Client: The target is a Duganella type II toxin-antitoxin system mRNA interferase toxin of the RelE/StbE family.

Target sequence: MNARWTRRAAQDRKSLFDYIEQRSVEGAISTDEEIRKMATLIADFPHLGHQGRVSGTFEFDITKQIVLVYRLRPRLQVVEFLRVIHTRRDFP

Starting nanobody sequence: QVQLQESGGGLVQAGGSLRLSCAASGNTSNINLMGWYRQAPGKEREFVAAINRSGSPGYADSVKGRFTISRDNAKNTVYLQMNSLKPEDTAVYYCASGGFRYWGQGTQVTVSS

Folding the sequences together gives this model.
């Protein structure tokens, strides 16, 4: 399947990049590249994630702190990424 | 810190079989995905197979039907059963985990014709 990023998920990626960049430019680039690579893998193998906290979604942990949230659009041959969550930043 | 140790590589005739193992140690409580990549001389590292904590696998098209990935969560170990080996399967096989964060040292698989 093909990866598609919602506007909110694209904003999440940018926000995470900016957050990490304040501490390390190399870390921000490396982390965003890891997100892209794992999204490509998940688009080919969507079952590698687990059922998400929200009904109808799936989740995949990039690291302890970074979670991809996605849903399947099988008729479109698309895996749609809904959120990129940074757990220390994005959870109460 | 997670350490990955591969074993089971070697020399085998075409049509033969090998079983690779990858044991994870260290802070393994957050390991979800474990998998195998390979790199032949002069080529880029390529995906072979991966398996999540619940046992759902994914395979590259070039190995489907010949290779089987499995895992033992109690041992934090993943296995790759490689059957019907071909000379083009010759490569260094790397275990990987944590979204490509952790890599083993690699184990050589050589398939002679």
């Amino acid at each position: 399947m093909n990866a598609r990023w919602t506007r909110r998920a694209a904003q999440d990626r940018k926000s995470l990049f900016d957050y990490i960049e304040q501490r390390s430019v190399e870390g921000a680039i490396s982390t965003d590249e890891e997100i892209r690579k794992m999204a490509t893998l998940i688009a080919d193998f969507p079952h590698l994630g687990h059922q998400g906290r929200v009904s109808g979604t799936f989740e995949f942990d990039i690291t302890k702190q970074i979670v991809l949230v996605y849903r399947l659009r099988p008729r479109l041959q698309v895996v749609e990424f809904l959120r990129v969550i940074h757990t220390r930043r994005d959870f109460p | 810190q997670v350490q990955l140790q591969e074993s089971g590589g070697g020399l085998v005739q075409a049509g033969g079989s090998l079983r690779l193992s990858c044991a994870a140690s260290g802070n393994t409580s957050n390991i979800n995905l474990m998998g195998w990549y390979r790199q032949a001389p002069g080529k880029e590292r390529e995906f072979v197979a991966a398996i999540n904590r619940s046992g759902s696998p994914g395979y590259a098209d070039s190995v489907k039907g010949r290779f089987t990935i499995s895992r033992d969560n109690a041992k934090n170990t993943v296995y790759l059963q490689m059957n019907s080996l071909k000379p083009e399967d010759t490569a260094v096989y790397y275990c990987a985990s944590g979204g490509f964060r952790y890599w083993g040292q690699g184990t050589q698989v050589t398939v002679s014709s």

Consultant: The structures and binding effects here all come from computation rather than measurement.

Client: Numbering sequentially along the nanobody, should I expect Y to W at position 59 to boost binding?

Consultant: No, expect a decline. This change enlarges an aromatic side chain in CDR2. Neither the starting design nor the mutant can be placed reliably on the target, so contacts cannot explain the result.

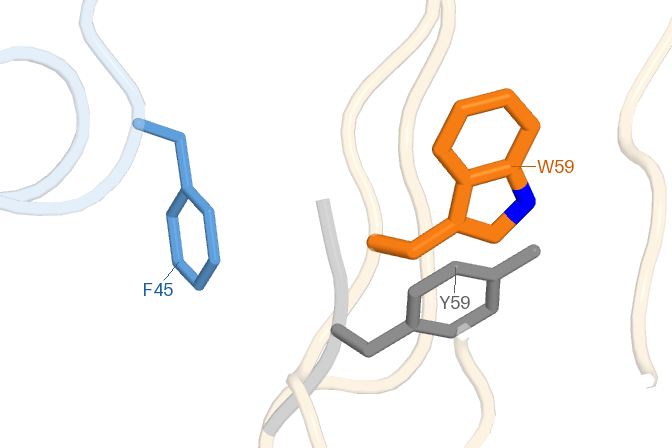
Y to W at position 59 near target F45, with the old side chain gray, the new one orange and target residues blue. Dashes in these pictures mark polar contacts in a single prediction; the text counts only contacts that most of the models share.

Client: I'm thinking about R to Q at position 101. Is it worth it?

Consultant: Probably not; binding is predicted to fall. This CDR3 position trades a positive charge for a neutral amide. The charge may matter, but the binding geometry is uncertain both before and after.

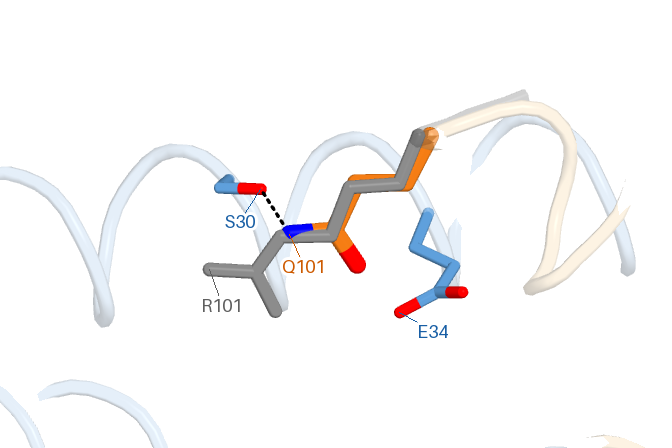
R to Q at position 101 near target S30 and E34, with the old binder overlaid on the new pose.

Client: Is the mutant with R to H at position 101 worse at binding than the running best?

Consultant: Yes, it's predicted to be worse, again without a dependable pose. Like Q, H is shorter than R and usually uncharged, which suggests that reach or charge counts here.

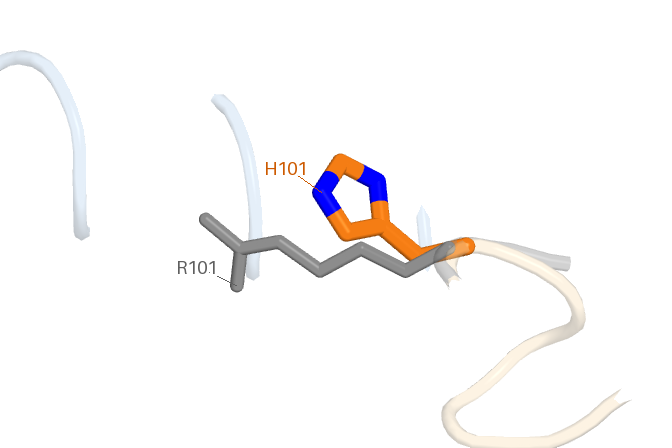
R to H at position 101, with the old binder overlaid on the new pose and no target residue close enough to draw.

Client: Does N to K at position 52 weaken or strengthen the association with the target?

Consultant: It's predicted to weaken it. A long, charged side chain replaces a small polar one in CDR2. The placement stays uncertain, so I can't name a contact responsible.

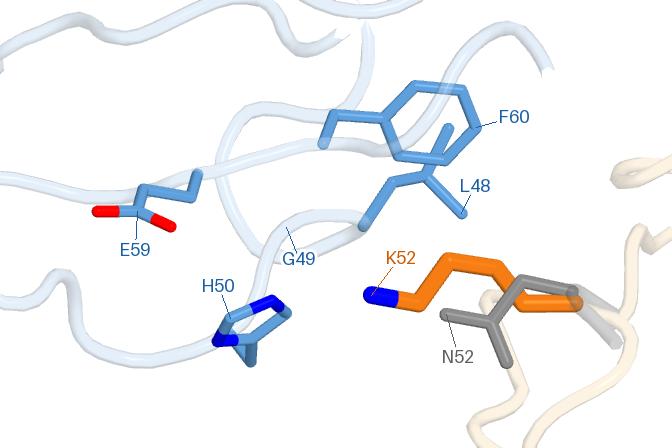
N to K at position 52 near target L48, G49, H50, E59 and F60, with the old binder overlaid on the new pose.

Client: Should I expect N to V at position 52 to boost binding?

Consultant: Yes, a boost is likely, and this mutant becomes the running best. A credible pose now emerges, with V52 resting against the target's L48 and F60. That hydrophobic patch probably suits a compact nonpolar side chain better than N or K, whose polar ends are costly to take out of water.

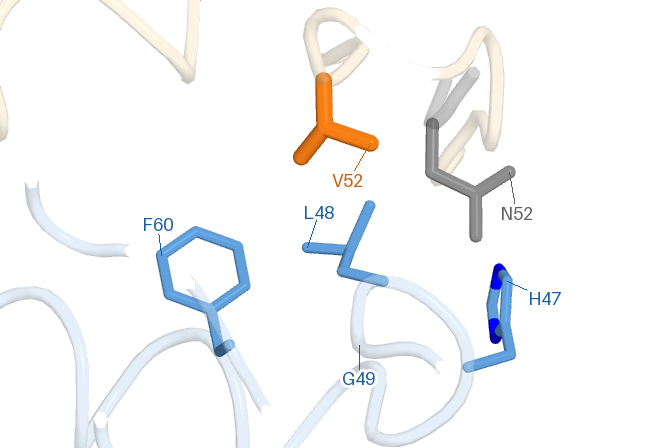
N to V at position 52, with target H47, L48, G49 and F60.

Client: Is G to N at position 99 worth making?

Consultant: Probably not; binding is predicted to drop. G99, in CDR3, only grazes the target's helical residues E34, K37 and M38, and with N the pose becomes unreliable. There may be little room for a side chain, or the loop may need glycine's backbone freedom.

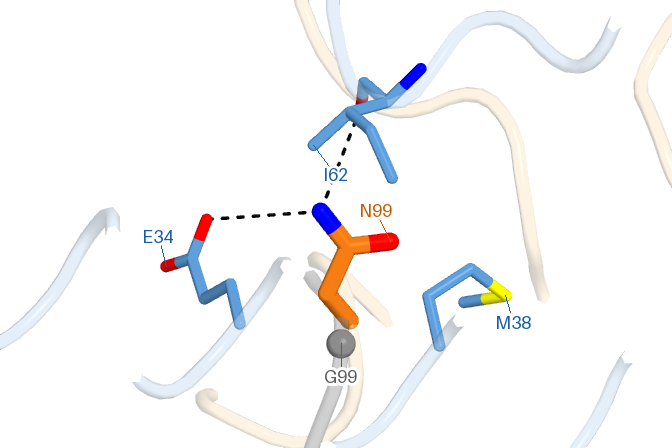
G to N at position 99, with target E34, M38 and I62.

Client: Does the mutant with N to F at position 32 bind worse than the running best?

Consultant: Yes, far worse in the predictions. N32, in CDR1, hydrogen-bonds to the backbone of D61 in a target strand. The ring of F cannot make that bond, which may be why the mutant has no well-defined placement.

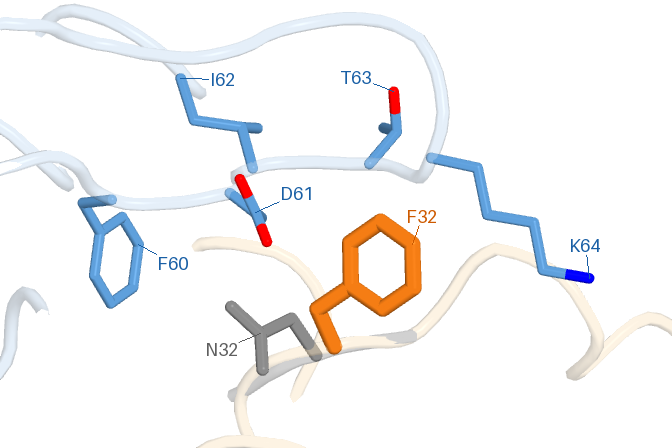
N to F at position 32, with target F60, D61, I62, T63 and K64.

Client: Does L to V at position 33 weaken or strengthen the association?

Consultant: It's expected to do neither, so L stays. L33, in CDR1, lies against the target's M38 and F60, while the shorter V keeps only M38. Elsewhere, the binder's F100 gains contact with target L41 and its R101 hydrogen-bonds to target S30, but its N30 loses a hydrogen bond to target Q65. These shifts may roughly cancel.

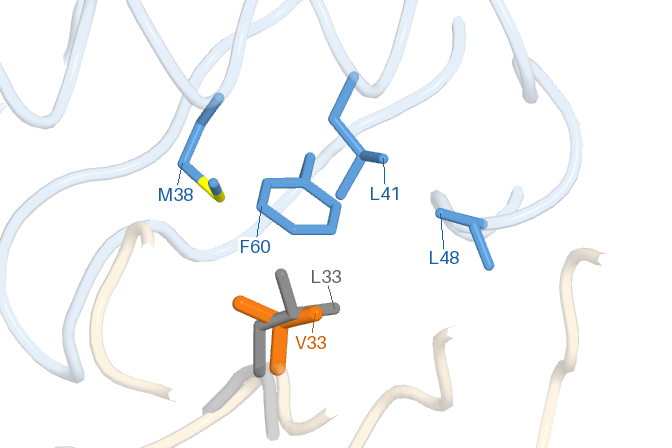
L to V at position 33, with target M38, L41, L48 and F60.

Client: Should I expect L to Q at position 33 to improve binding?

Consultant: No, expect a steep decline. L fits against the target's M38 and F60, whereas the Q mutant finds no convincing pose. A polar amide is probably a poor match for those greasy neighbors.

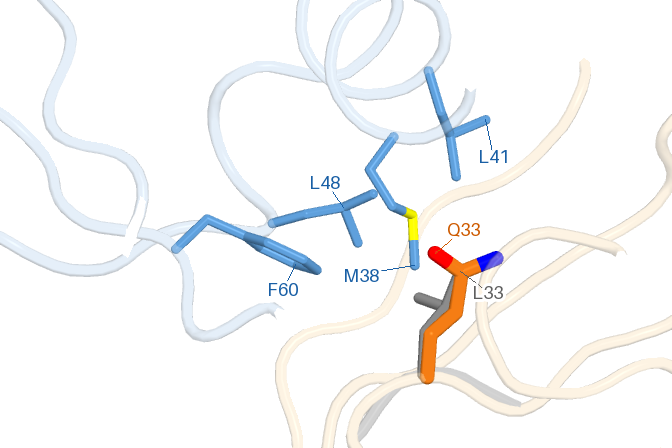
L to Q at position 33 near target M38, L41, L48 and F60, with the mutant overlaid on the earlier design's pose.

Client: I'm considering L to P at position 33. Is that worthwhile?

Consultant: Probably not; binding is predicted to fall sharply, and the pose is again uncertain. P is nonpolar, but it has little reach toward the target's M38 and F60. Its constrained backbone could also disturb the neighboring hydrogen bond from binder N32.

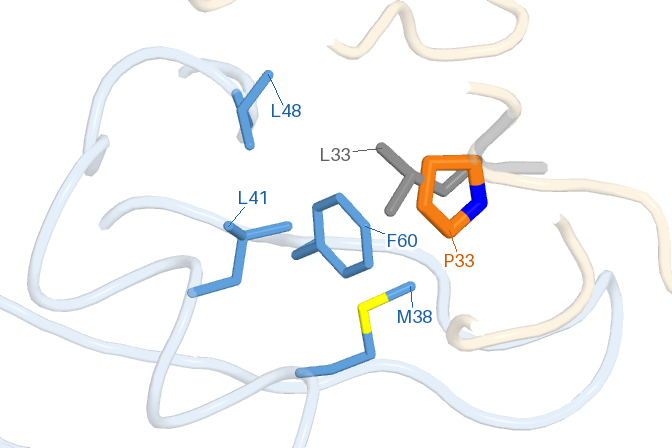
L to P at position 33 near target M38, L41, L48 and F60, with the mutant overlaid on the earlier design's pose.

Client: Is the mutant with G to A at position 58 a worse binder than the running best?

Consultant: No, it's predicted to be far better, and it becomes the running best, carrying V52 along. G58, in CDR2, just brushes the target's F45, H47 and L48, while A58 sits snugly against F45 and L48. The added methyl group likely fills a small hydrophobic gap next to the patch V52 uses, and it may also steady the loop.

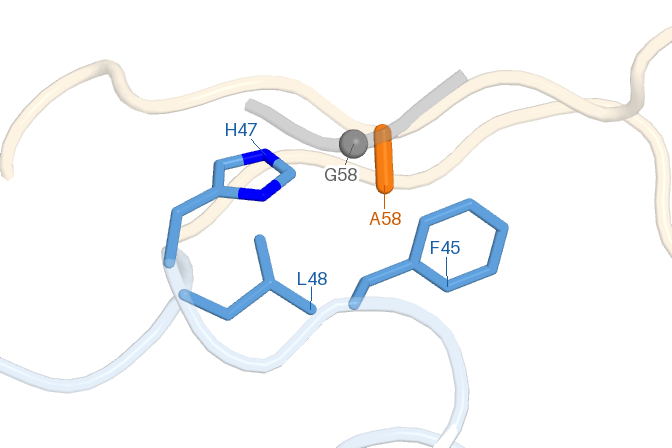
G to A at position 58, with target F45, H47 and L48.

Client: Does L to I at position 33 weaken or strengthen the association?

Consultant: It's predicted to strengthen it, so I33 joins V52 and A58 in the running best. Before the change, L33 touches the target's M38, L41 and F60. I33 keeps M38 and F60 but gives up L41, while binder R101 comes to rest against target E34. The benefit may lie in shape: I branches near the backbone like V, yet still reaches F60.

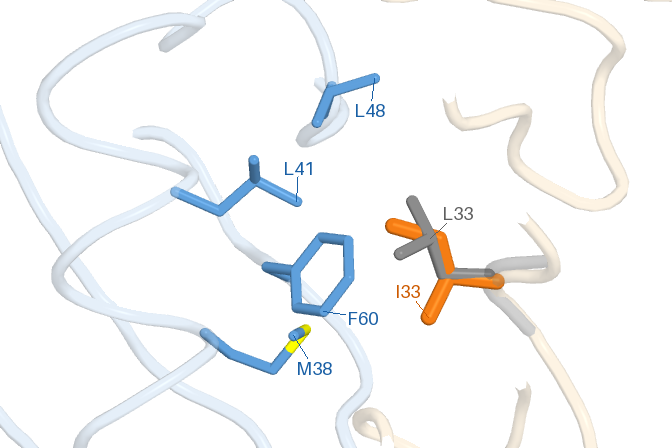
L to I at position 33, with target M38, L41, L48 and F60.

Client: Should I expect a boost from N to Y at position 30?

Consultant: No, expect essentially no change, so N stays. The binder's N30, in CDR1, touches the target's T63 and K64 and hydrogen-bonds to the K64 backbone. Y keeps only the packing against K64. Its broad ring may compensate by covering the lysine's hydrocarbon stem.

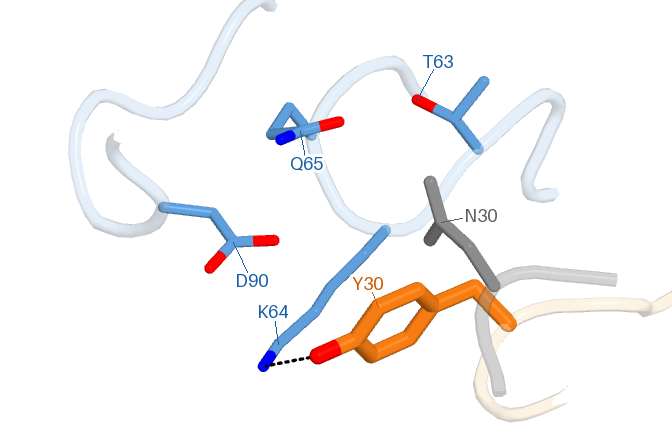
N to Y at position 30, with target T63, K64, Q65 and D90.

Client: What about N to D at position 32? Is it worth it?

Consultant: Probably not; a large loss of binding is predicted. N32 hydrogen-bonds to the backbone of target D61, and the mutant has no trustworthy pose. D has nearly the same shape, but it lacks the amide's hydrogen-bond donor and brings negative charge toward an acidic residue. Together with the F result, this suggests the amide itself matters.

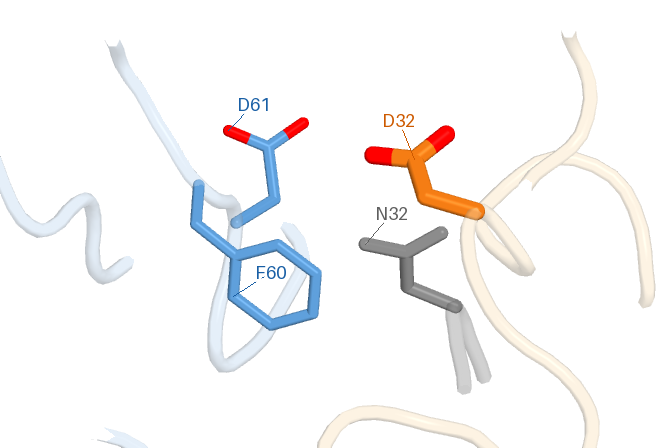
N to D at position 32, with target F60 and D61.

Client: Is the mutant with G to P at position 99 worse at binding than the running best?

Consultant: Yes, it's predicted to be worse. G only skims the target's E34, K37 and M38, whereas P presses against E34, M38 and I62, and binder N32 gains contact with target F60. The added contacts don't explain the decline. Since N also fares worse here, the loop may need glycine's small size or flexibility.

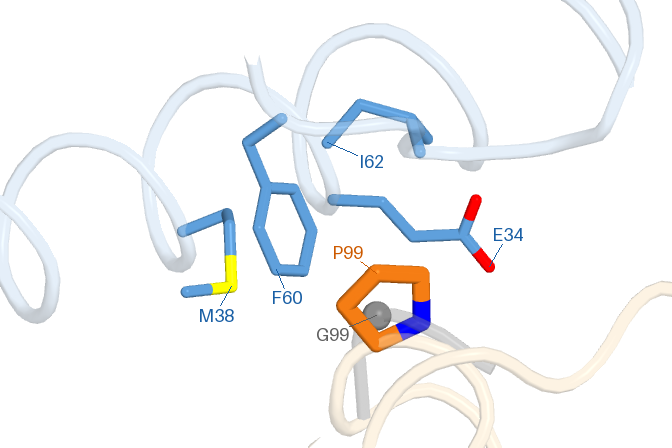
G to P at position 99, with target E34, M38, F60 and I62.

Client: Does N to Q at position 30 weaken or strengthen the association?

Consultant: It's predicted to weaken it. The longer Q keeps both the packing against target K64 and the hydrogen bond to its backbone, but loses T63. Y also loses T63 without a predicted penalty, so the contacts alone don't account for this.

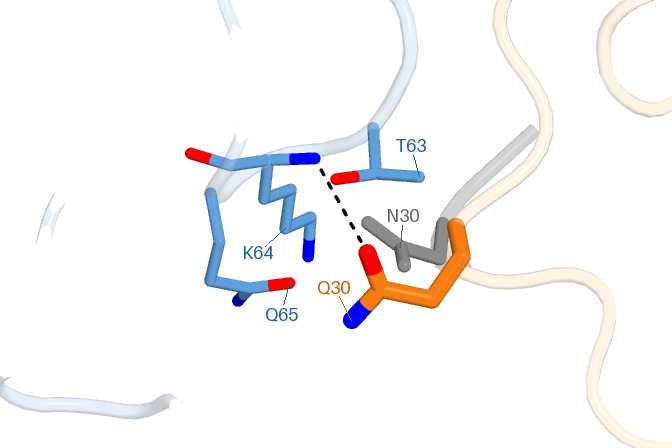
N to Q at position 30, with target T63, K64 and Q65.

Client: Which design is best overall?

Consultant: It's the one combining N to V at position 52, G to A at position 58 and L to I at position 33. It is predicted to bind far better than the start, with a confidently modelled interface.

Final sequence: QVQLQESGGGLVQAGGSLRLSCAASGNTSNINIMGWYRQAPGKEREFVAAIVRSGSPAYADSVKGRFTISRDNAKNTVYLQMNSLKPEDTAVYYCASGGFRYWGQGTQVTVSS

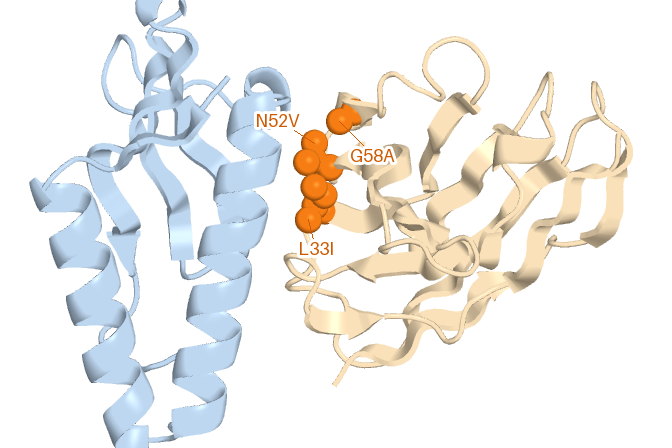
The whole final complex, with the target pale blue, the binder pale orange and side chains that differ from the start as orange spheres.

Client: So what does this target want from a binder?

Consultant: The predictions favor compact nonpolar side chains against its hydrophobic surface: binder I33 on target M38 and F60, V52 on L48 and F60, and A58 on F45 and L48. Two binder aromatics, whose replacement is untested, extend that cover: framework F47 on target L41 and F45, and F100 on K37, M38 and L41.

Polar contacts complete the modelled interface. The binder's N32 hydrogen-bonds to the target's D61 backbone, N30 to the K64 backbone, and the backbone of P57 to H47. Binder R101 forms a salt bridge with target E34, which fits the earlier preference for R over Q or H. Position 30 seems more forgiving than 32, accepting Y though not Q.

The predictions favor keeping the amide at 32, glycine at 99 and the positive charge at 101, while avoiding polar side chains at 33 and 52, P at 33 and W at 59.